Researcher: The binder covers a surface made of loops, a short helical stretch and a few strand residues on a Halobacteriales molybdopterin synthase sulfur carrier subunit.

The target sequence is: MLVDVRLEGALVARAGARRATVSVPEDATLDDVVAALAEEYGPQVRPAILEADRLRTDTIAVRESHDSRERLSSNSQVRSGDTVRFQMRAR

The starting design, a 68-residue minibinder, is: SPEEERARLNRIQEEAERELDEAYEKAKTEAEFRAMLEAVIARLPPRAADIPKLMYRVLLREFRELNQ

Computed backbone of the complex, before any changes:
Amino acid sequence: MLVDVRLEGALVARAGARRATVSVPEDATLDDVVAALAEEYGPQVRPAILEADRLRTDTIAVRESHDSRERLSSNSQVRSGDTVRFQMRAR
Amino acid sequence: SPEEERARLNRIQEEAERELDEAYEKAKTEAEFRAMLEAVIARLPPRAADIPKLMYRVLLREFRELNQ
């Protein structure tokens, strides 16, 4: 299934990407989205977003739909056609 | 104080990050985009410019690829 990814702020610099569409298995989690993004852009992507199996403390992930936004954790499931936005938490 | 200076630089960097993200969404041409990015970078103190300069390179590359 396809998931749209957006990165903002310093995450753009850390990961080396602003926008992507990634292919992940059915029943994929956010962690799988990060892995697919790393496959395309390089191994620096995972440590840019995650620390061990959790989002870094300076990073939030949001699922965006038509009129709602839901905060995700690394083990949250994603759906086909989701837009996942990675943002810097206020510093 | 050193703590106040760090907070000031951090706020300046965060604002620049937001302005660079907005420029990517607003610009209609590469020339306009480059000018907007350079304007943001030009007013940064050196100690707040490292991350914005790296963002500039990534954003410009992706803008060119999408608009060619």

How do they meet?

Modeller: Binder helices 1 and 3 lie across the target's small residues G9, A10, V12, G16 and A17, and reach its charged E8, R18, R19 and R91. All structures and outcomes here come from computation, with none measured in the laboratory. Each candidate is compared with its parent, the best design so far.

Researcher: What does Y24F/M55L do to the binder?

Modeller: It ranks far worse. In the parent, Y24 rests against target R18 and R19, and M55 against target G9. The replacements remove a hydroxyl and swap a flexible chain for a branched one, but no reliable binding arrangement emerges to show which matters.

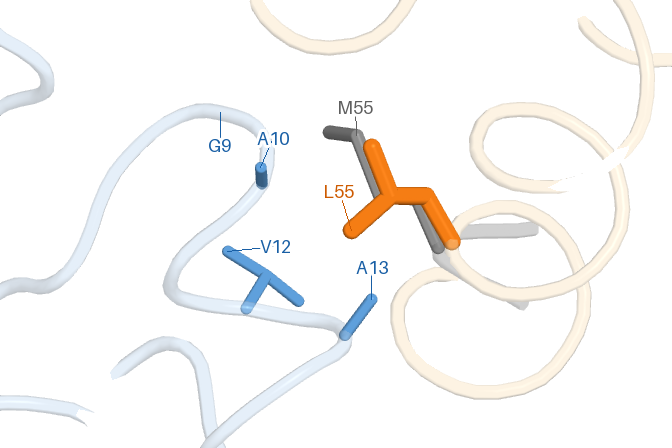
M55L overlaid on the parent's pose near target G9, A10, V12 and A13, with the old side chain gray, the new one orange and target residues blue. The close-ups each come from a single predicted structure, whose polar contacts are dashed; the discussion ignores those that don't recur across predictions.

Researcher: And E14F?

Modeller: This candidate ranks far better and becomes the parent. On helix 1, E14 forms a salt bridge with target R91, whereas F14 lies against target R89 and A90. Burying a ring there may be worth more than an ion pair competing with water.

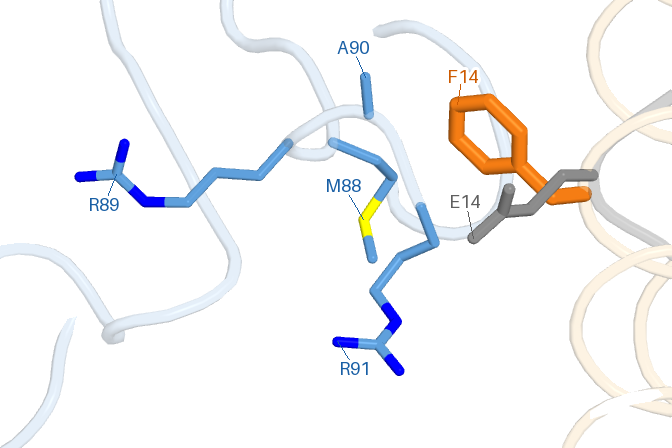
E14F beside target M88, R89, A90 and R91.

Researcher: How does E62V fare?

Modeller: It is predicted to be highly damaging. E62, on helix 3, contacts target A17 and R18 and hydrogen-bonds to the backbone of target R18 and R19. Valine's side chain cannot accept those bonds, which may be why the candidate has no dependable placement.

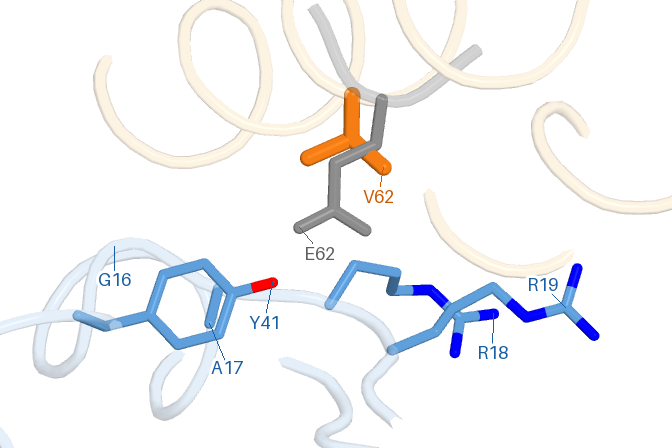
E62V near target G16, A17, R18 and R19.

Researcher: What about F14W/E17V/L59Q?

Modeller: By the model, it is far less likely to bind. It enlarges the ring at 14, removes the carboxylate that bonds to the backbone of target A10, and puts a polar group where L59 meets target V12 and R18. Its docking is uncertain, and any of these could contribute.

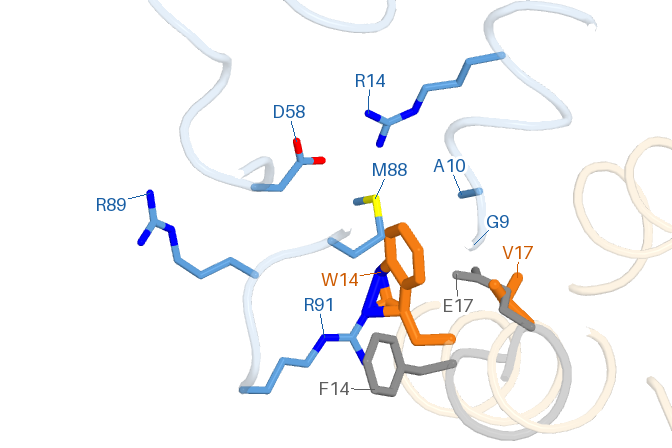
F14W/E17V among target G9, A10, M88, R89 and R91.

Researcher: What happens with R61T/E62N/L66I?

Modeller: That ranks far worse. On helix 3, T61 loses the arginine's hydrogen bond to the backbone of target G16. N62 still touches target R18 and bonds to the backbone of R19, but no longer to that of R18, while I66 gives up a faint contact with target R19. The lost backbone bonds are a plausible cause.

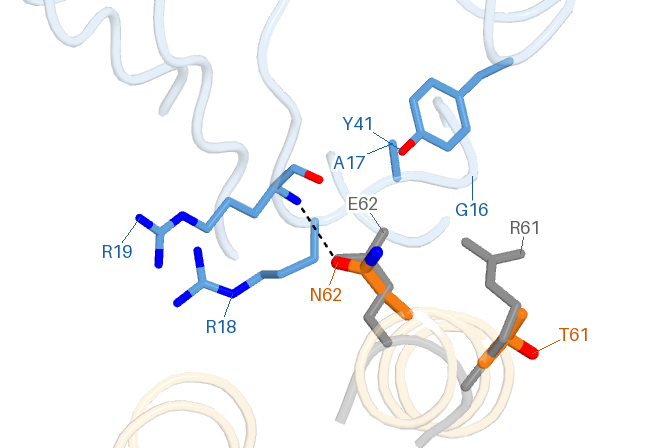
R61T/E62N beside target G16, A17, R18 and R19.

Researcher: And E17L/I51V/M55L?

Modeller: The combination is predicted to be severely damaging. The parent's E17, I51 and M55 together cover target G9, A10 and A13. Leucine cannot reproduce E17's hydrogen bond, and the other replacements reshape the packing, but without a trustworthy complex the new contacts are unknown.

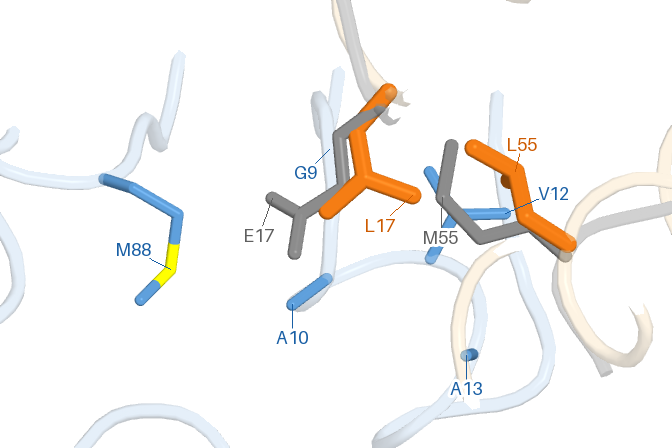
E17L/M55L near target G9, A10, V12 and A13.

Researcher: Where does E17D/E62Y rank?

Modeller: Far worse than the parent. Both glutamates hydrogen-bond to the target backbone, E17 at A10 and E62 at R18 and R19. Aspartate may fall short, or tyrosine may be too bulky; the candidate's position is too uncertain to tell.

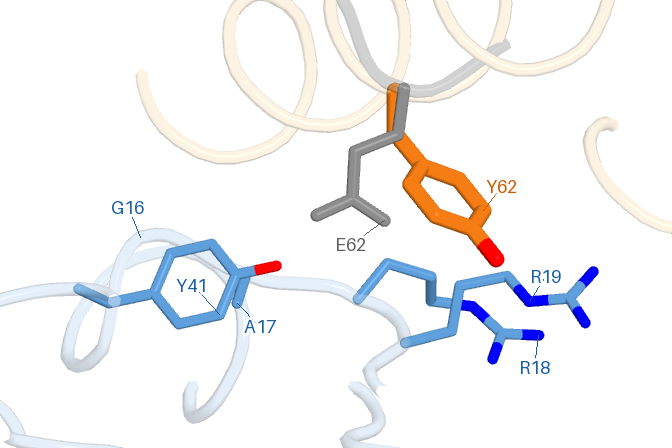
E62Y overlaid on the parent's pose by target A17, R18, R19 and Y41.

Researcher: What comes of R6E/F14E?

Modeller: Binding is much less likely, by the model. Binder position 6 makes no lasting target contact with either residue. E14 regains the salt bridge to target R91 but gives up the ring's packing on R89 and A90. Since this reverses E14F, position 14 probably explains the drop.

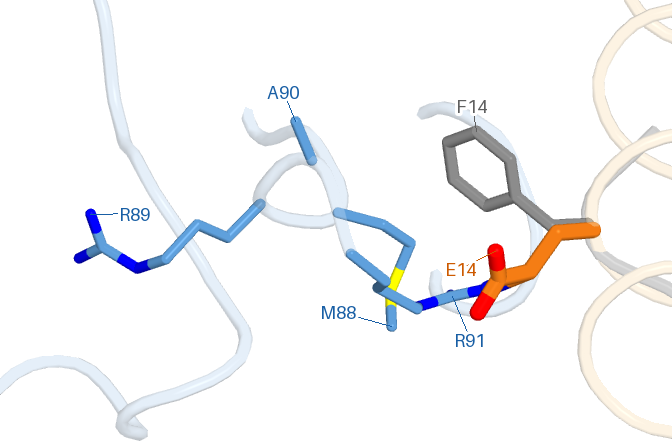
F14E beside target M88, R89, A90 and R91.

Researcher: How about L54K/E62D?

Modeller: It ranks better, and both replacements are carried forward. K54 leans on target A13 as the leucine does, while offering a charged tip that suits water. D62 keeps the negative charge and sits against target R18 and R19, without the glutamate's backbone bonds. These contacts do not clearly explain the gain, and neither replacement can be credited alone.

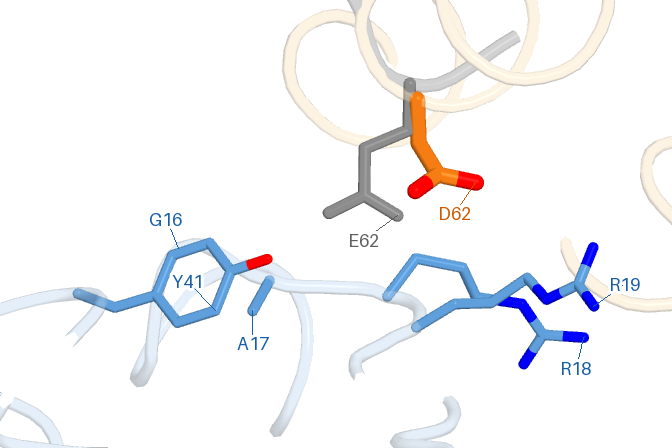
E62D near target G16, A17, R18 and R19.

Researcher: What is the prediction for D21K/M55T?

Modeller: It is predicted to be very damaging, with no settled binding position. Binder D21 sits near the like charge of target E8, so lysine might seem attractive. However, D21 also hydrogen-bonds to the backbone of target G9, which binder M55 covers, so both replacements may disturb the fit around that glycine.

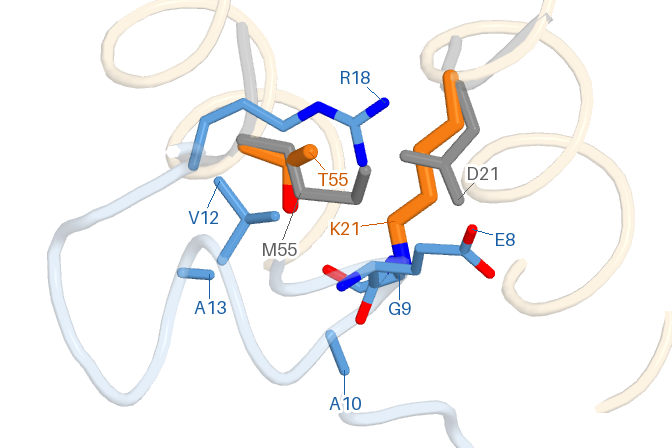
D21K/M55T overlaid on the parent's pose near target E8, G9, A10 and V12.

Researcher: And F14Q/E17D/D62E?

Modeller: This one ranks far worse and cannot be placed reliably. It removes the ring, which in this parent grazes target M88, R89 and A90, and shortens the side chain reaching target A10. Glutamate at 62 serves in earlier parents, so the other two replacements are likelier causes.

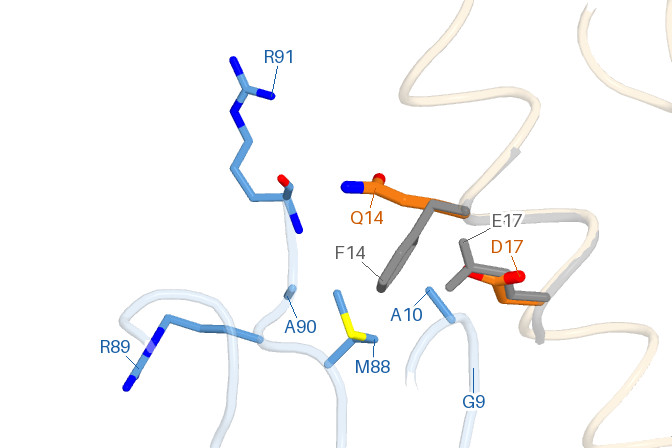
F14Q/E17D overlaid on the parent's pose by target G9, A10, M88, R89 and A90.

Researcher: What does L37A/R47P/M55Q do?

Modeller: It is predicted to be advantageous and becomes the parent. Q55 keeps the methionine's contact with target G9 and adds V12, although binder I51 loses touch with target A13. Binder positions 37, on helix 2, and 47, on helix 3, have no persistent target contact before or after. They might act through the binder's fold, so the gain cannot be assigned to Q55 alone.

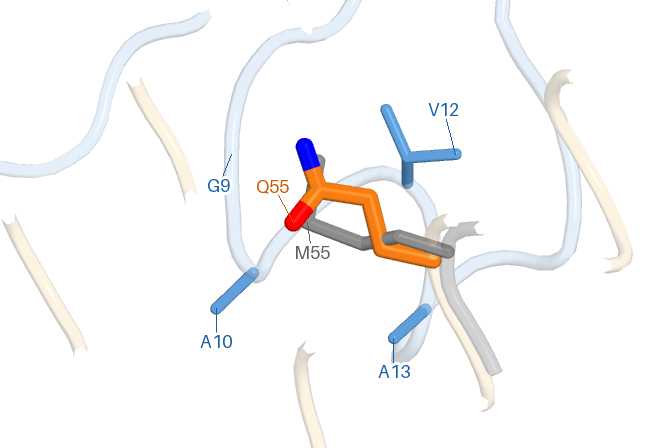
M55Q beside target G9, A10, V12 and A13.

Researcher: How does Y24W/Q55V compare?

Modeller: The model makes it far less likely to bind. The parent's Y24 lies on target R18 and hydrogen-bonds to R19, and its Q55 spans target G9 and V12. Tryptophan is larger and lacks the hydroxyl, while valine has less reach. Either could account for the lack of a well-defined complex.

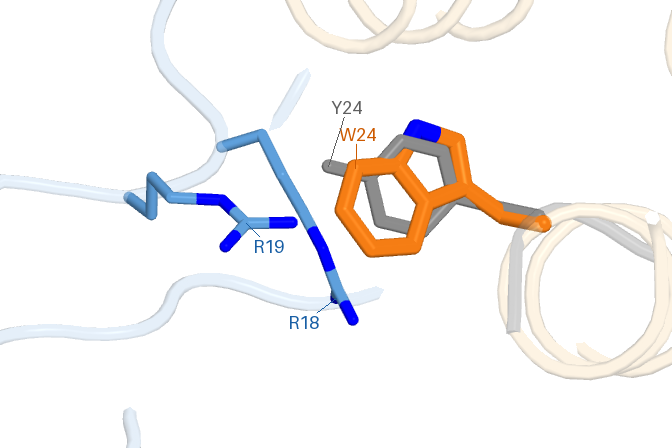
Y24W overlaid on the parent's pose beside target R18 and R19.

Researcher: What about V58A alone?

Modeller: It ranks far worse. V58, on helix 3, nestles against target V12, G16 and A17. The alanine candidate has no convincing placement, which suggests that these small residues need the valine's bulk to fill the space over them.

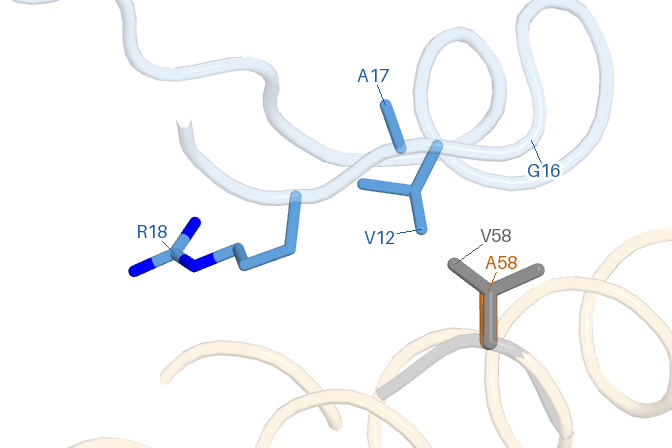
V58A overlaid on the parent's pose near target V12, G16, A17 and R18.

Researcher: And D21T?

Modeller: That is predicted to be strongly damaging. Threonine removes the like charge near target E8, yet the docking becomes uncertain. The aspartate's hydrogen bond to the backbone of target G9 seems to outweigh any repulsion.

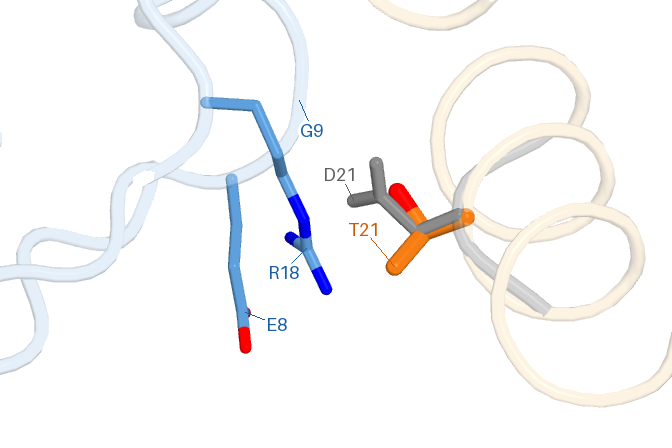
D21T overlaid on the parent's pose by target E8, G9 and R18.

Researcher: What happens with E17R?

Modeller: It is much less likely to bind, by the model. Binder E17 fits against target G9 and A10 and accepts a hydrogen bond from the backbone of A10. Arginine is longer, positive and a donor, so it probably cannot fill that role, though its own contacts are unresolved.

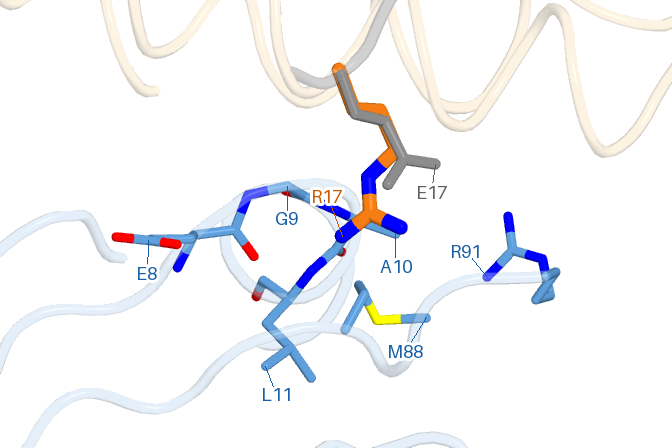
E17R overlaid on the parent's pose near target G9, A10, M88 and R91.

Researcher: Where does E25L stand?

Modeller: It ranks far worse, with no secure position on the target. E25, on helix 1, forms a salt bridge with target R18 that leucine cannot make. Unlike the ion pair at binder position 14, this one appears to be worth keeping.

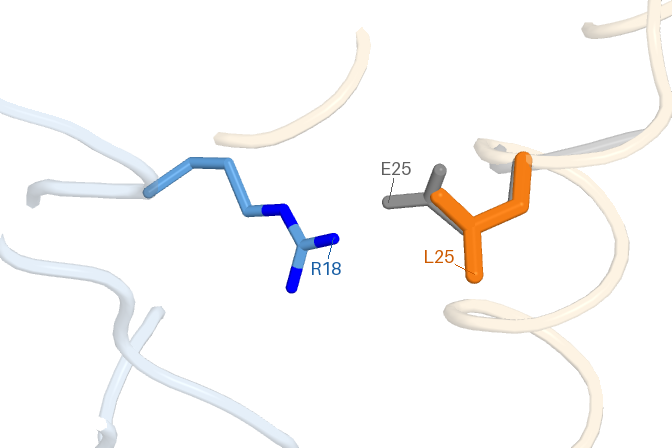
E25L overlaid on the parent's pose beside target R18.

Researcher: How about D21Y/D62L?

Modeller: The pair is predicted to be highly damaging. The parent's D21 bonds to the backbone of target G9, and its D62 now forms a salt bridge with target R19. Larger, uncharged side chains would presumably forfeit both, although no credible complex is available to confirm it.

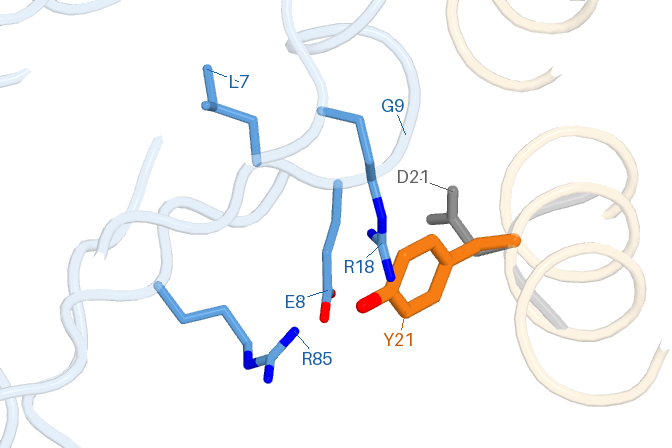
D21Y overlaid on the parent's pose among target L7, E8, G9 and R18.

Researcher: And E17Y/E25K/D62P?

Modeller: It ranks far worse and has no clear binding arrangement. It removes the acids that engage target A10, R18 and R19. Lysine may also repel target R18, and proline may distort helix 3, but these effects cannot be separated.

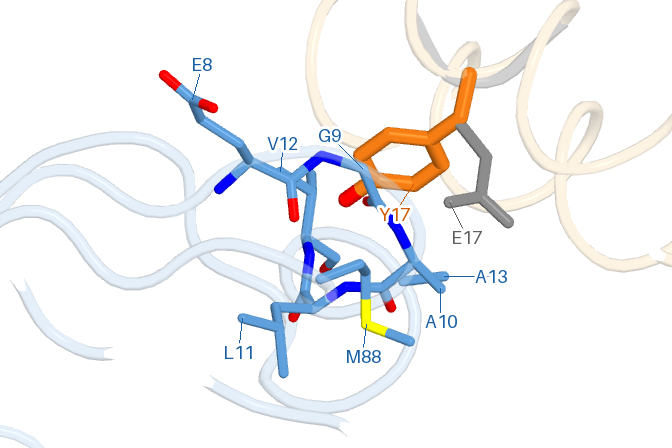
E17Y overlaid on the parent's pose near target G9, A10, L11 and V12.

Researcher: Which design is best overall?

Modeller: The one carrying E14F/L37A/R47P/L54K/M55Q/E62D. It ranks far better than the start, and its interface is predicted with confidence.

Its sequence is: SPEEERARLNRIQFEAERELDEAYEKAKTEAEFRAMAEAVIARLPPPAADIPKKQYRVLLRDFRELNQ

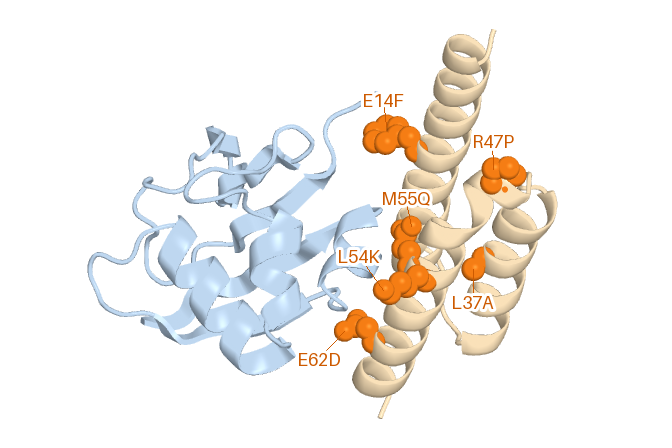
The whole final complex, with the target pale blue, the binder pale orange and the side chains that differ from the start as orange spheres.

Researcher: What does this target want from a binder?

Modeller: On helix 1, the predictions favor phenylalanine at 14, against target M88, R89 and A90. They also favor the acids E17 and D21, bonded to the target backbone at A10 and G9 respectively, and E25, paired with target R18. Binder Y24 adds a ring on target R18 and a hydrogen bond to R19, though no candidate isolates its contribution.

On helix 3, they favor close packing over the target's small residues. The evidence is clearest for V58, with the hydrophobic I51 and L59 and the long, unbranched K54 and Q55 completing the cover. Binder R61 bonds to the backbone of target G16, binder L66 rests on target R19, and position 62 does best with an acid beside target R18 and R19.

The predictions argue against removing the acids at 17, 21, 25 and 62, even the one near a like charge, and against shrinking V58 or giving up F14. Branched side chains at 55 also deserve caution: every candidate with one ranks far worse, although each carries other replacements too.